# Tuning a nanobody against a putative DNA endonuclease

A cysteine sits on a strand of our target, a putative site-specific DNA endonuclease, amid a patch of polar, charged and greasy side chains. We follow a nanobody aimed at this patch, testing each mutant against the current lead, the best design so far. Every structure and binding verdict here comes from computation, not experiment.

Target sequence: MKLETQWIVGFVEGTGCFHVSINPNLEARQSLLPEFSVVQHKKNVQILYALKTYFCCGVVQGDGNVMIYRVRNLNHLTKIIIPFFEKHLLKTKQRIAFQKFRTILLKMERKEYLTVEGFEKIKTLSKDLDANV

Starting nanobody: QVQLVESGGGLVQAGGSLRLSCAASESDLSFRTMGWFRQAPGPEREFVATIILRQGLTYYRNSVKGRFTISRDNAKNTVYLQMNNMKPEDTAVYYCAAGRGFYLNEASNYAYWGQGTQVTVSS

Structure prediction before any mutation:
């Protein structure tokens, strides 16, 4: 399946998620789990494999009726996912979510979590990211 | 702080039914995924069911598929687990779980948990 850019943008509007989980049992960088994901019914799983092929990163996983395309690697997020949506703009609440996600990941790329102030700022932004979904 | 509150547990005879509910005690946050896990005597919480709230996609442990149904109240961060044709092996403490990403059967991915409700299925 060959995907068009604007189709990917529209598809992510409805099924995509930009999220940063915080694991309170871990410290600093290890406690921060950024993720871009797309969820789909298993009968449409070919779309998720096409996304994986298109972005050349991530995994397709799931069981039963629910399948998820998932990107968690920080370099893949910052070098592939973020530049794609910087160029090909989301338009709804996903635009706002993406902008917040991008801010967090750029701070992570700059290793701002190595200071108390930087880590607390990232945590605050991660919680704020979830408030608008 | 957001807390999940389970209700509806209790004692039921084999073949019977129970309906569990799970609601956020307060929320200015929306969850994308909610689910149910259970713990019988033993070390690990066992996956039961998950729902992706916006899309309505559901996923079940094989041993409960066809007997249990997870559903949602679209107006609230509330989910239900309808448990039919219950068996003694369904006896456990049932925990509601929630998260803000898309999750399935891995308990470690869920950031929000309830205190649990006991379900006992007698022979």
């Amino acid at each position: 399946m060959k995907l068009e850019t604007q189709w990917i943008v529209g598809f992510v509007e409805g099924t995509g998620c930009f999220h940063v989980s915080i694991n309170p049992n871990l410290e600093a960088r290890q406690s921060l789990l950024p993720e871009f994901s797309v969820v789909q019914h298993k009968k449409n799983v070919q779309i998720l494999y096409a996304l994986k092929t298109y972005f050349c990163c991530g995994v397709v996983q799931g069981d039963g009726n629910v399948m998820i395309y998932r990107v968690r690697n920080l370099n893949h997020l910052t070098k592939i996912i973020i530049p794609f949506f910087e160029k090909h703009l989301l338009k709804t609440k996903q635009r706002i979510a993406f902008q917040k996600f991008r801010t967090i990941l750029l701070k992570m790329e700059r290793k701002e979590y190595l200071t108390v102030e930087g880590f607390e700022k990232i945590k605050t932004l991660s919680k704020d990211l979830d408030a608008n979904v | 702080q957001v807390q999940l509150v389970e209700s509806g547990g209790g004692l039921v005879q084999a073949g019977g039914s129970l309906r569990l509910s799970c609601a956020a005690s307060e929320s200015d946050l929306s969850f994308r995924t909610m689910g149910w896990f259970r713990q019988a005597p033993g070390p690990e919480r066992e996956f039961v069911a998950t729902i992706i709230l916006r899309q309505g996609l559901t996923y079940y442990r094989n041993s409960v598929k066809g007997r249990f149904t997870i559903s949602r109240d679209n107006a609230k961060n509330t989910v239900y687990l309808q448990m039919n044709n219950m068996k003694p092996e369904d006896t456990a403490v049932y925990y509601c779980a929630a998260g803000r990403g898309f999750y399935l059967n891995e308990a470690s991915n869920y950031a929000y948990w309830g205190q649990g409700t006991q379900v006992t299925v007698s022979s």

Numbering runs sequentially along each chain, with no antibody scheme. All changes are in the nanobody.

## F102L and N109T

Problem: In CDR3, Phe102 lies across the target's Thr15, Gly16, Cys17, Ser37, Val38, Val39 and Ile68, while Asn109 grazes its Arg72. What happens with leucine and threonine?

Solution: Computed binding goes down. Leu102 loses the target's Thr15, Gly16 and Ile68, and Thr109 makes only glancing contacts. Leucine may be too small for this broad surface.

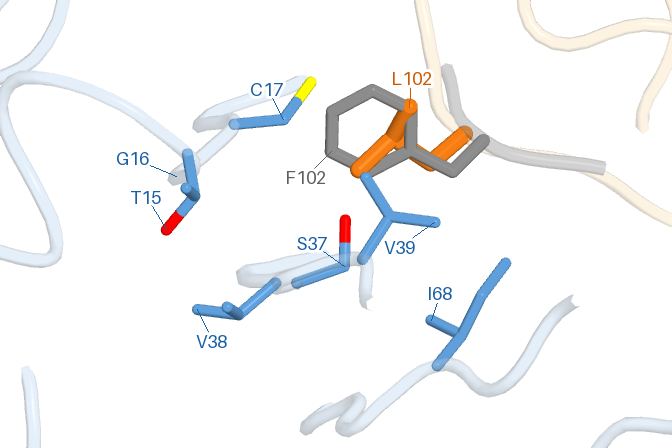
F102L beside target residues including Cys17, Val39 and Ile68, with the old side chain gray, the new one orange and the target blue. The close-ups each come from a single predicted structure, whose polar contacts are dashed; only those that persist from model to model count as bonds in the text.

## L57I and L104G

Problem: Leu57 in CDR2 rests on the target's Gln40, His41 and Val66, and Leu104 in CDR3 on its Gly62, Val66 and Ile68. Can isoleucine and glycine stand in?

Solution: The mutant scores below the starting design. Ile57 lets go of the target's Val66, and Gly104 merely brushes its Asp63. Uncovering this greasy patch is a likely cost.

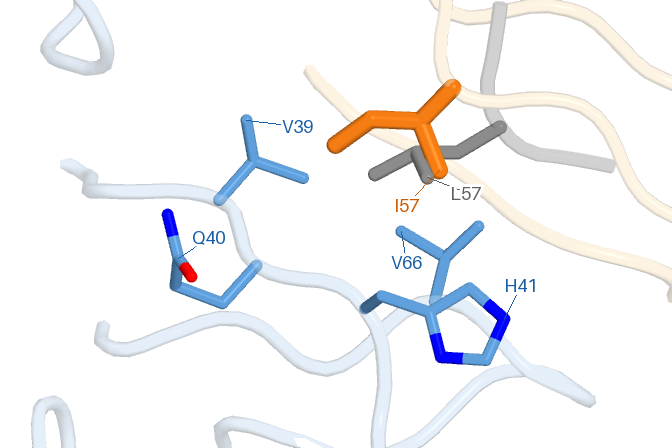
L57I with the target's Val39, Gln40, His41 and Val66.

## D28K and F102M

Problem: Asp28 in CDR1 hardly reaches the target's Ala131, while Phe102 covers the surface around its Cys17. How do lysine and methionine fare?

Solution: The pair is predicted to diminish binding. Lys28 finds no stable partner, and Met102 packs against only the target's Cys17 and Val39. A flexible chain probably covers less than a flat ring.

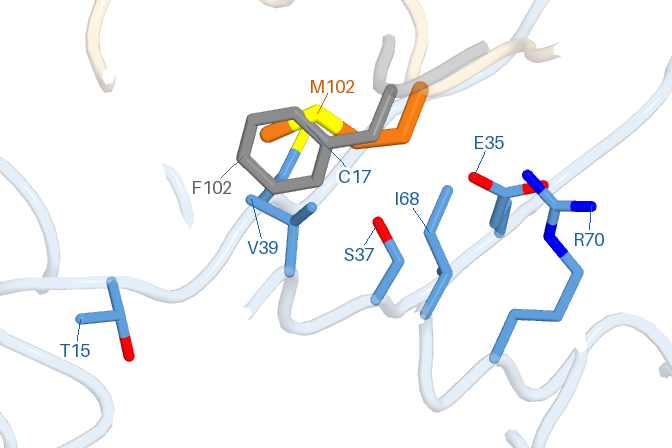
F102M near the target's Thr15, Cys17, Val39 and Ile68.

## I52W

Problem: Ile52 in CDR2 leans on the target's Val39. What does tryptophan do here?

Solution: It is predicted to be very harmful. The complex cannot be modelled reliably, so new contacts are unknown, but the bulky ring may not fit.

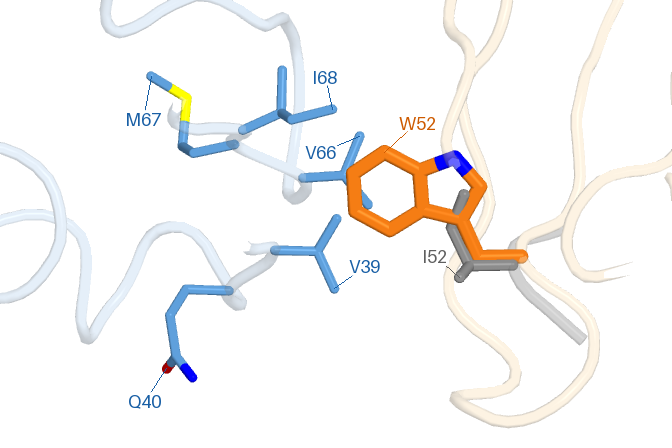
I52W near the target's Val39, Val66 and Ile68.

## R32K and N109R

Problem: Arg32 in CDR1 touches the target's Cys17 and Val133, and Asn109 just skims its Arg72. What follows from lysine at 32 and arginine at 109?

Solution: Computed binding goes up, and this mutant becomes the current lead. Lys32 keeps only the Cys17 contact. Arg109 packs against the target's Leu33 and Arg72, despite the latter's matching charge, while the nanobody's Glu106 gains salt bridges to the target's Arg70 and Arg72. These gains may outweigh the repulsion, though neither change is tested alone.

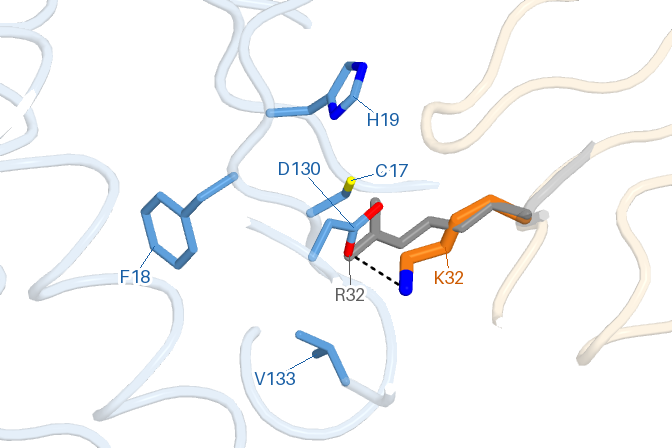
R32K near the target's Cys17, Asp130 and Val133.

## G99S

Problem: Gly99 in CDR3 has no lasting contact with the target. Does a serine matter?

Solution: The change is predicted to be helpful and joins the current lead. Ser99 only grazes the target's His19, but the nanobody's Phe102, Tyr103 and Arg109 gain contacts with the target's Gly16, Glu35 and Ser21, respectively. Glu106 loses its bridge to Arg70. A small side chain may steady the loop.

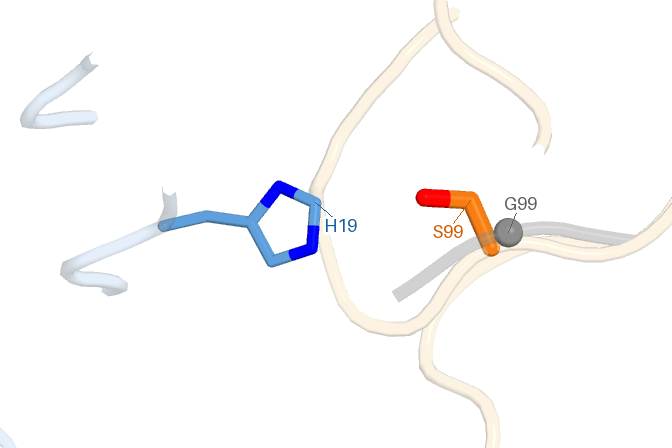
G99S beside the target's His19.

## G101L

Problem: Gly101 in CDR3 lightly touches the target's Cys17 and His19. How does leucine compare?

Solution: Computed binding drops sharply. Leu101 presses on the target's His19 and Glu35, while the nanobody's Tyr103 loses both, including its hydrogen bond to His19. Leucine appears to displace a better-suited neighbor.

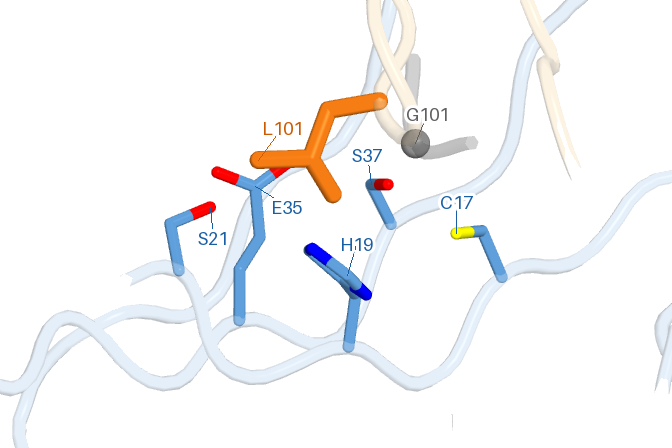
G101L near the target's Cys17, His19 and Glu35.

## Y103S and R109F

Problem: Tyr103 hydrogen-bonds to the target's His19 and packs against it and Glu35. Arg109 hydrogen-bonds to the target's Ser21 and the backbone of its Leu33. What about serine and phenylalanine?

Solution: This mutant scores far below the current lead. Ser103 only skims the target's Arg70, and Phe109 rests on its Leu33 and Arg72 without hydrogen bonds. Either loss of polar contacts could be responsible.

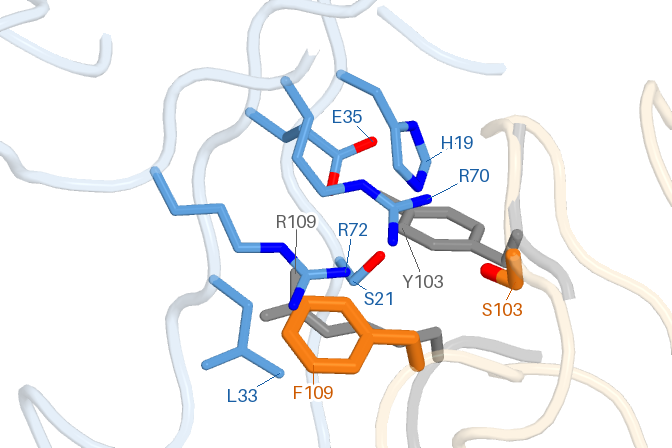
Y103S and R109F with the target's His19, Ser21, Leu33, Glu35 and Arg72.

## G101Q and S108Q

Problem: Gly101 sits near the target's Cys17 and His19, and Ser108 in CDR3 brushes its Asn23. What do two glutamines bring?

Solution: They are predicted to diminish binding greatly, and no trustworthy pose emerges. Crowding at 101 would fit the leucine result, but Gln108 may contribute too.

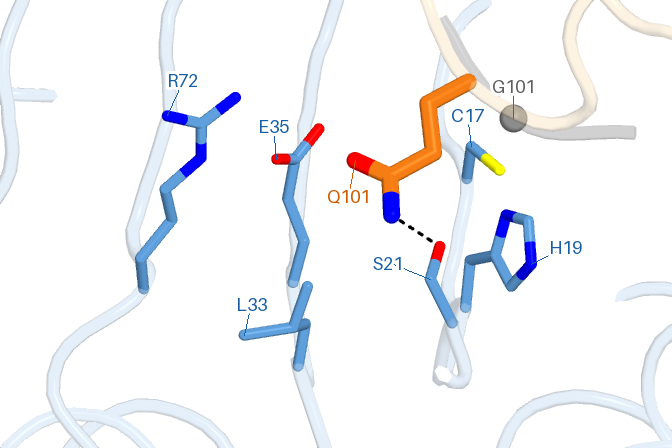
G101Q near the target's Cys17, His19 and Glu35.

## S30W and L104D

Problem: Ser30 in CDR1 grazes the target's Val133, and Leu104 covers its Val66 and Ile68. How do tryptophan and aspartate perform?

Solution: Computed binding goes down steeply. Trp30 still hardly meets Val133, while Asp104 trades its greasy contacts for a salt bridge to the target's Arg70. As with glycine at 104, lost packing is a plausible cause, though both mutants carry a second change.

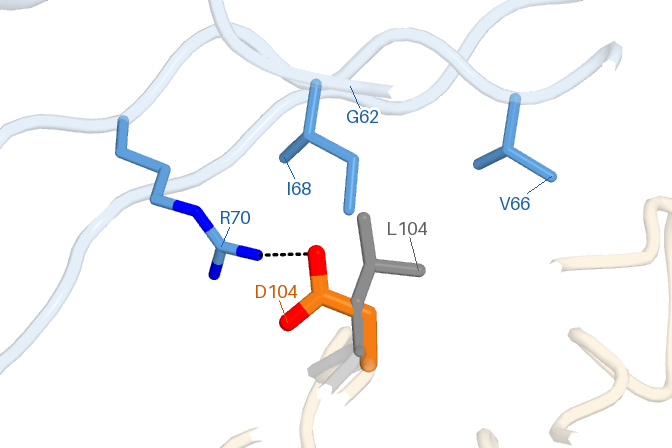
L104D with the target's Val66, Ile68 and Arg70.

## D28T and F102Y

Problem: Asp28 now has no steady partner. Phe102 lies on the target's Thr15, Gly16, Cys17, Ser37 and Val39, with a backbone hydrogen bond to its Arg70. What do threonine and tyrosine do?

Solution: Together they are predicted to boost binding, and both enter the current lead. Thr28 stays clear of the target and Tyr102 keeps the same partners, so the contacts do not explain the gain.

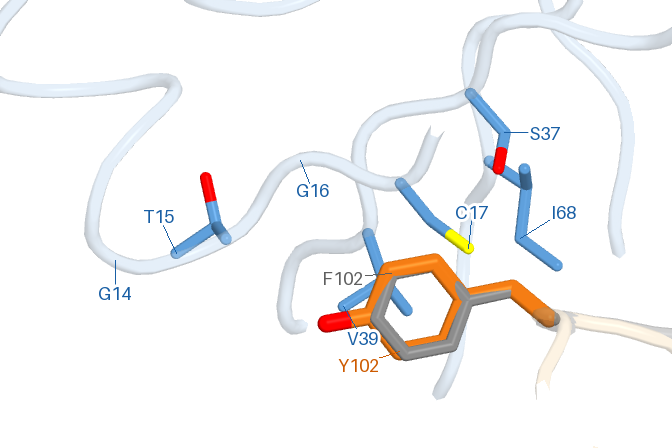
F102Y with the target's Thr15, Gly16, Cys17, Ser37 and Val39.

## Y102D and Y112R

Problem: Tyr102 spans the surface around the target's Cys17, and Tyr112 in CDR3 hydrogen-bonds to its Asp130. What if they become aspartate and arginine?

Solution: The pair is predicted to be harmful. Arg112 forms a salt bridge with Asp130. Asp102 hydrogen-bonds to the target's Ser37 but loses Thr15, Gly16 and the backbone bond to Arg70. The new polar contacts may not repay the missing ring.

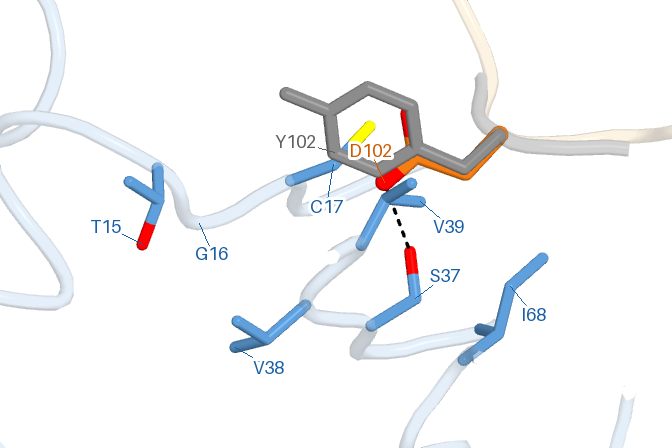
Y102D with the target's Thr15, Gly16, Cys17, Ser37 and Val39.

## T58I

Problem: Thr58 in CDR2 makes faint contact with the target's Asn65 and Val66. What does isoleucine alter?

Solution: It is predicted to be harmless but no real help, so the current lead stands. Ile58 gains a backbone hydrogen bond to Asn65, while the nanobody's Tyr59 slips off Val66. Small gains and losses may cancel.

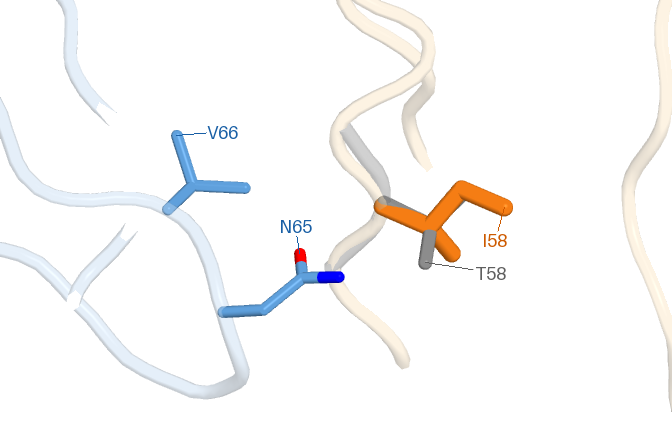
T58I beside the target's Asn65 and Val66.

## Y59Q and S99Q

Problem: Tyr59 in CDR2 rests on the target's Asp63 and Val66, and Ser99 skims its His19. How does glutamine suit each spot?

Solution: The mutant scores well below the current lead. Gln59 keeps only Asp63, Gln99 has no stable contact, and the nanobody's Tyr102 loses the target's Thr15 and Gly16. Thinner packing or a disturbed CDR3 could explain it.

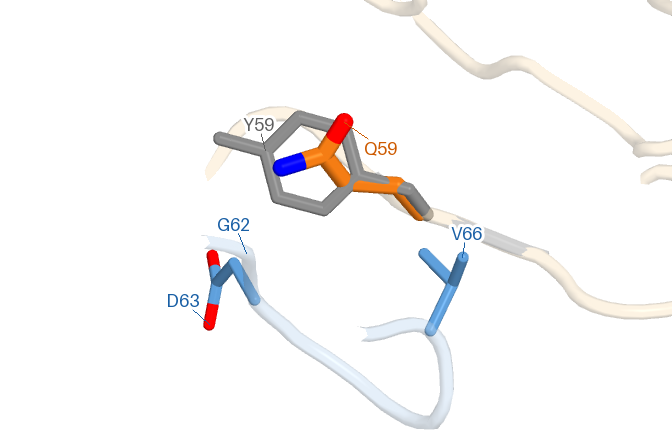
Y59Q with the target's Gly62, Asp63 and Val66.

## R109Q

Problem: Arg109 hydrogen-bonds to the target's Ser21 and packs on its Leu33, close to its positively charged Arg72. What happens with neutral glutamine?

Solution: Computed binding goes down. Gln109 keeps the bond to Ser21 but loses Leu33. Arginine's reach seems to be worth more than relief from the repulsion.

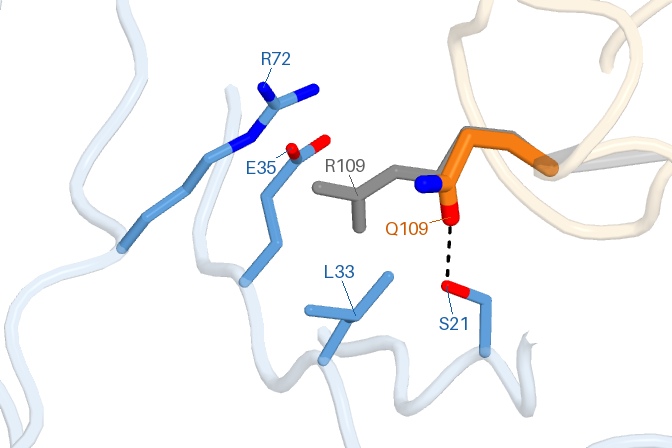
R109Q with the target's Ser21, Leu33, Glu35 and Arg72.

## The final design

The best design carries D28T, R32K, G99S, F102Y and N109R. Its predicted binding is far better than the starting design's, and its interface is modelled with confidence.

Final nanobody: QVQLVESGGGLVQAGGSLRLSCAASESTLSFKTMGWFRQAPGPEREFVATIILRQGLTYYRNSVKGRFTISRDNAKNTVYLQMNNMKPEDTAVYYCAASRGYYLNEASRYAYWGQGTQVTVSS

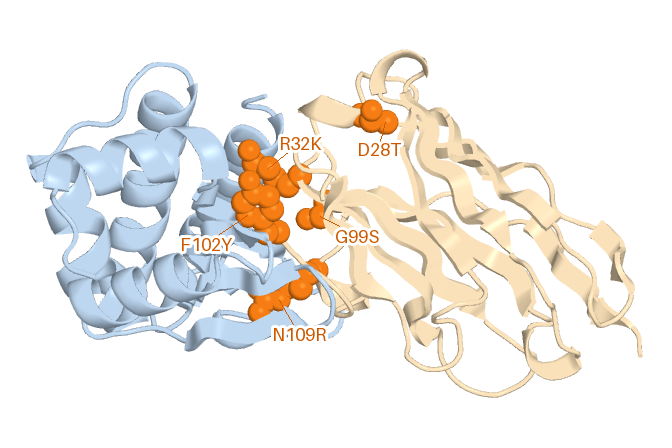
The final complex, with the target pale blue, the nanobody pale orange and the changed side chains as orange spheres.

## What this target wants

The predictions favor an aromatic ring at nanobody position 102, spread over the target's surface from Thr15 to Cys17 and across to Ser37 and Val39. They also favor Tyr103 against the target's His19 and Glu35, and a long, hydrogen-bonding Arg109 reaching its Ser21 and Leu33. Hydrophobic contacts from the nanobody's Ile52, Leu57, Tyr59 and Leu104 cover the target's Val39, Val66 and Ile68. Many of these preferences rest on paired changes, so individual credit is uncertain.

Near the target's His19, the models prefer small nanobody residues: serine at 99 and glycine at 101. They argue against bulk at 52 or 101, and against giving up packing at 102 or 104 for a charged side chain.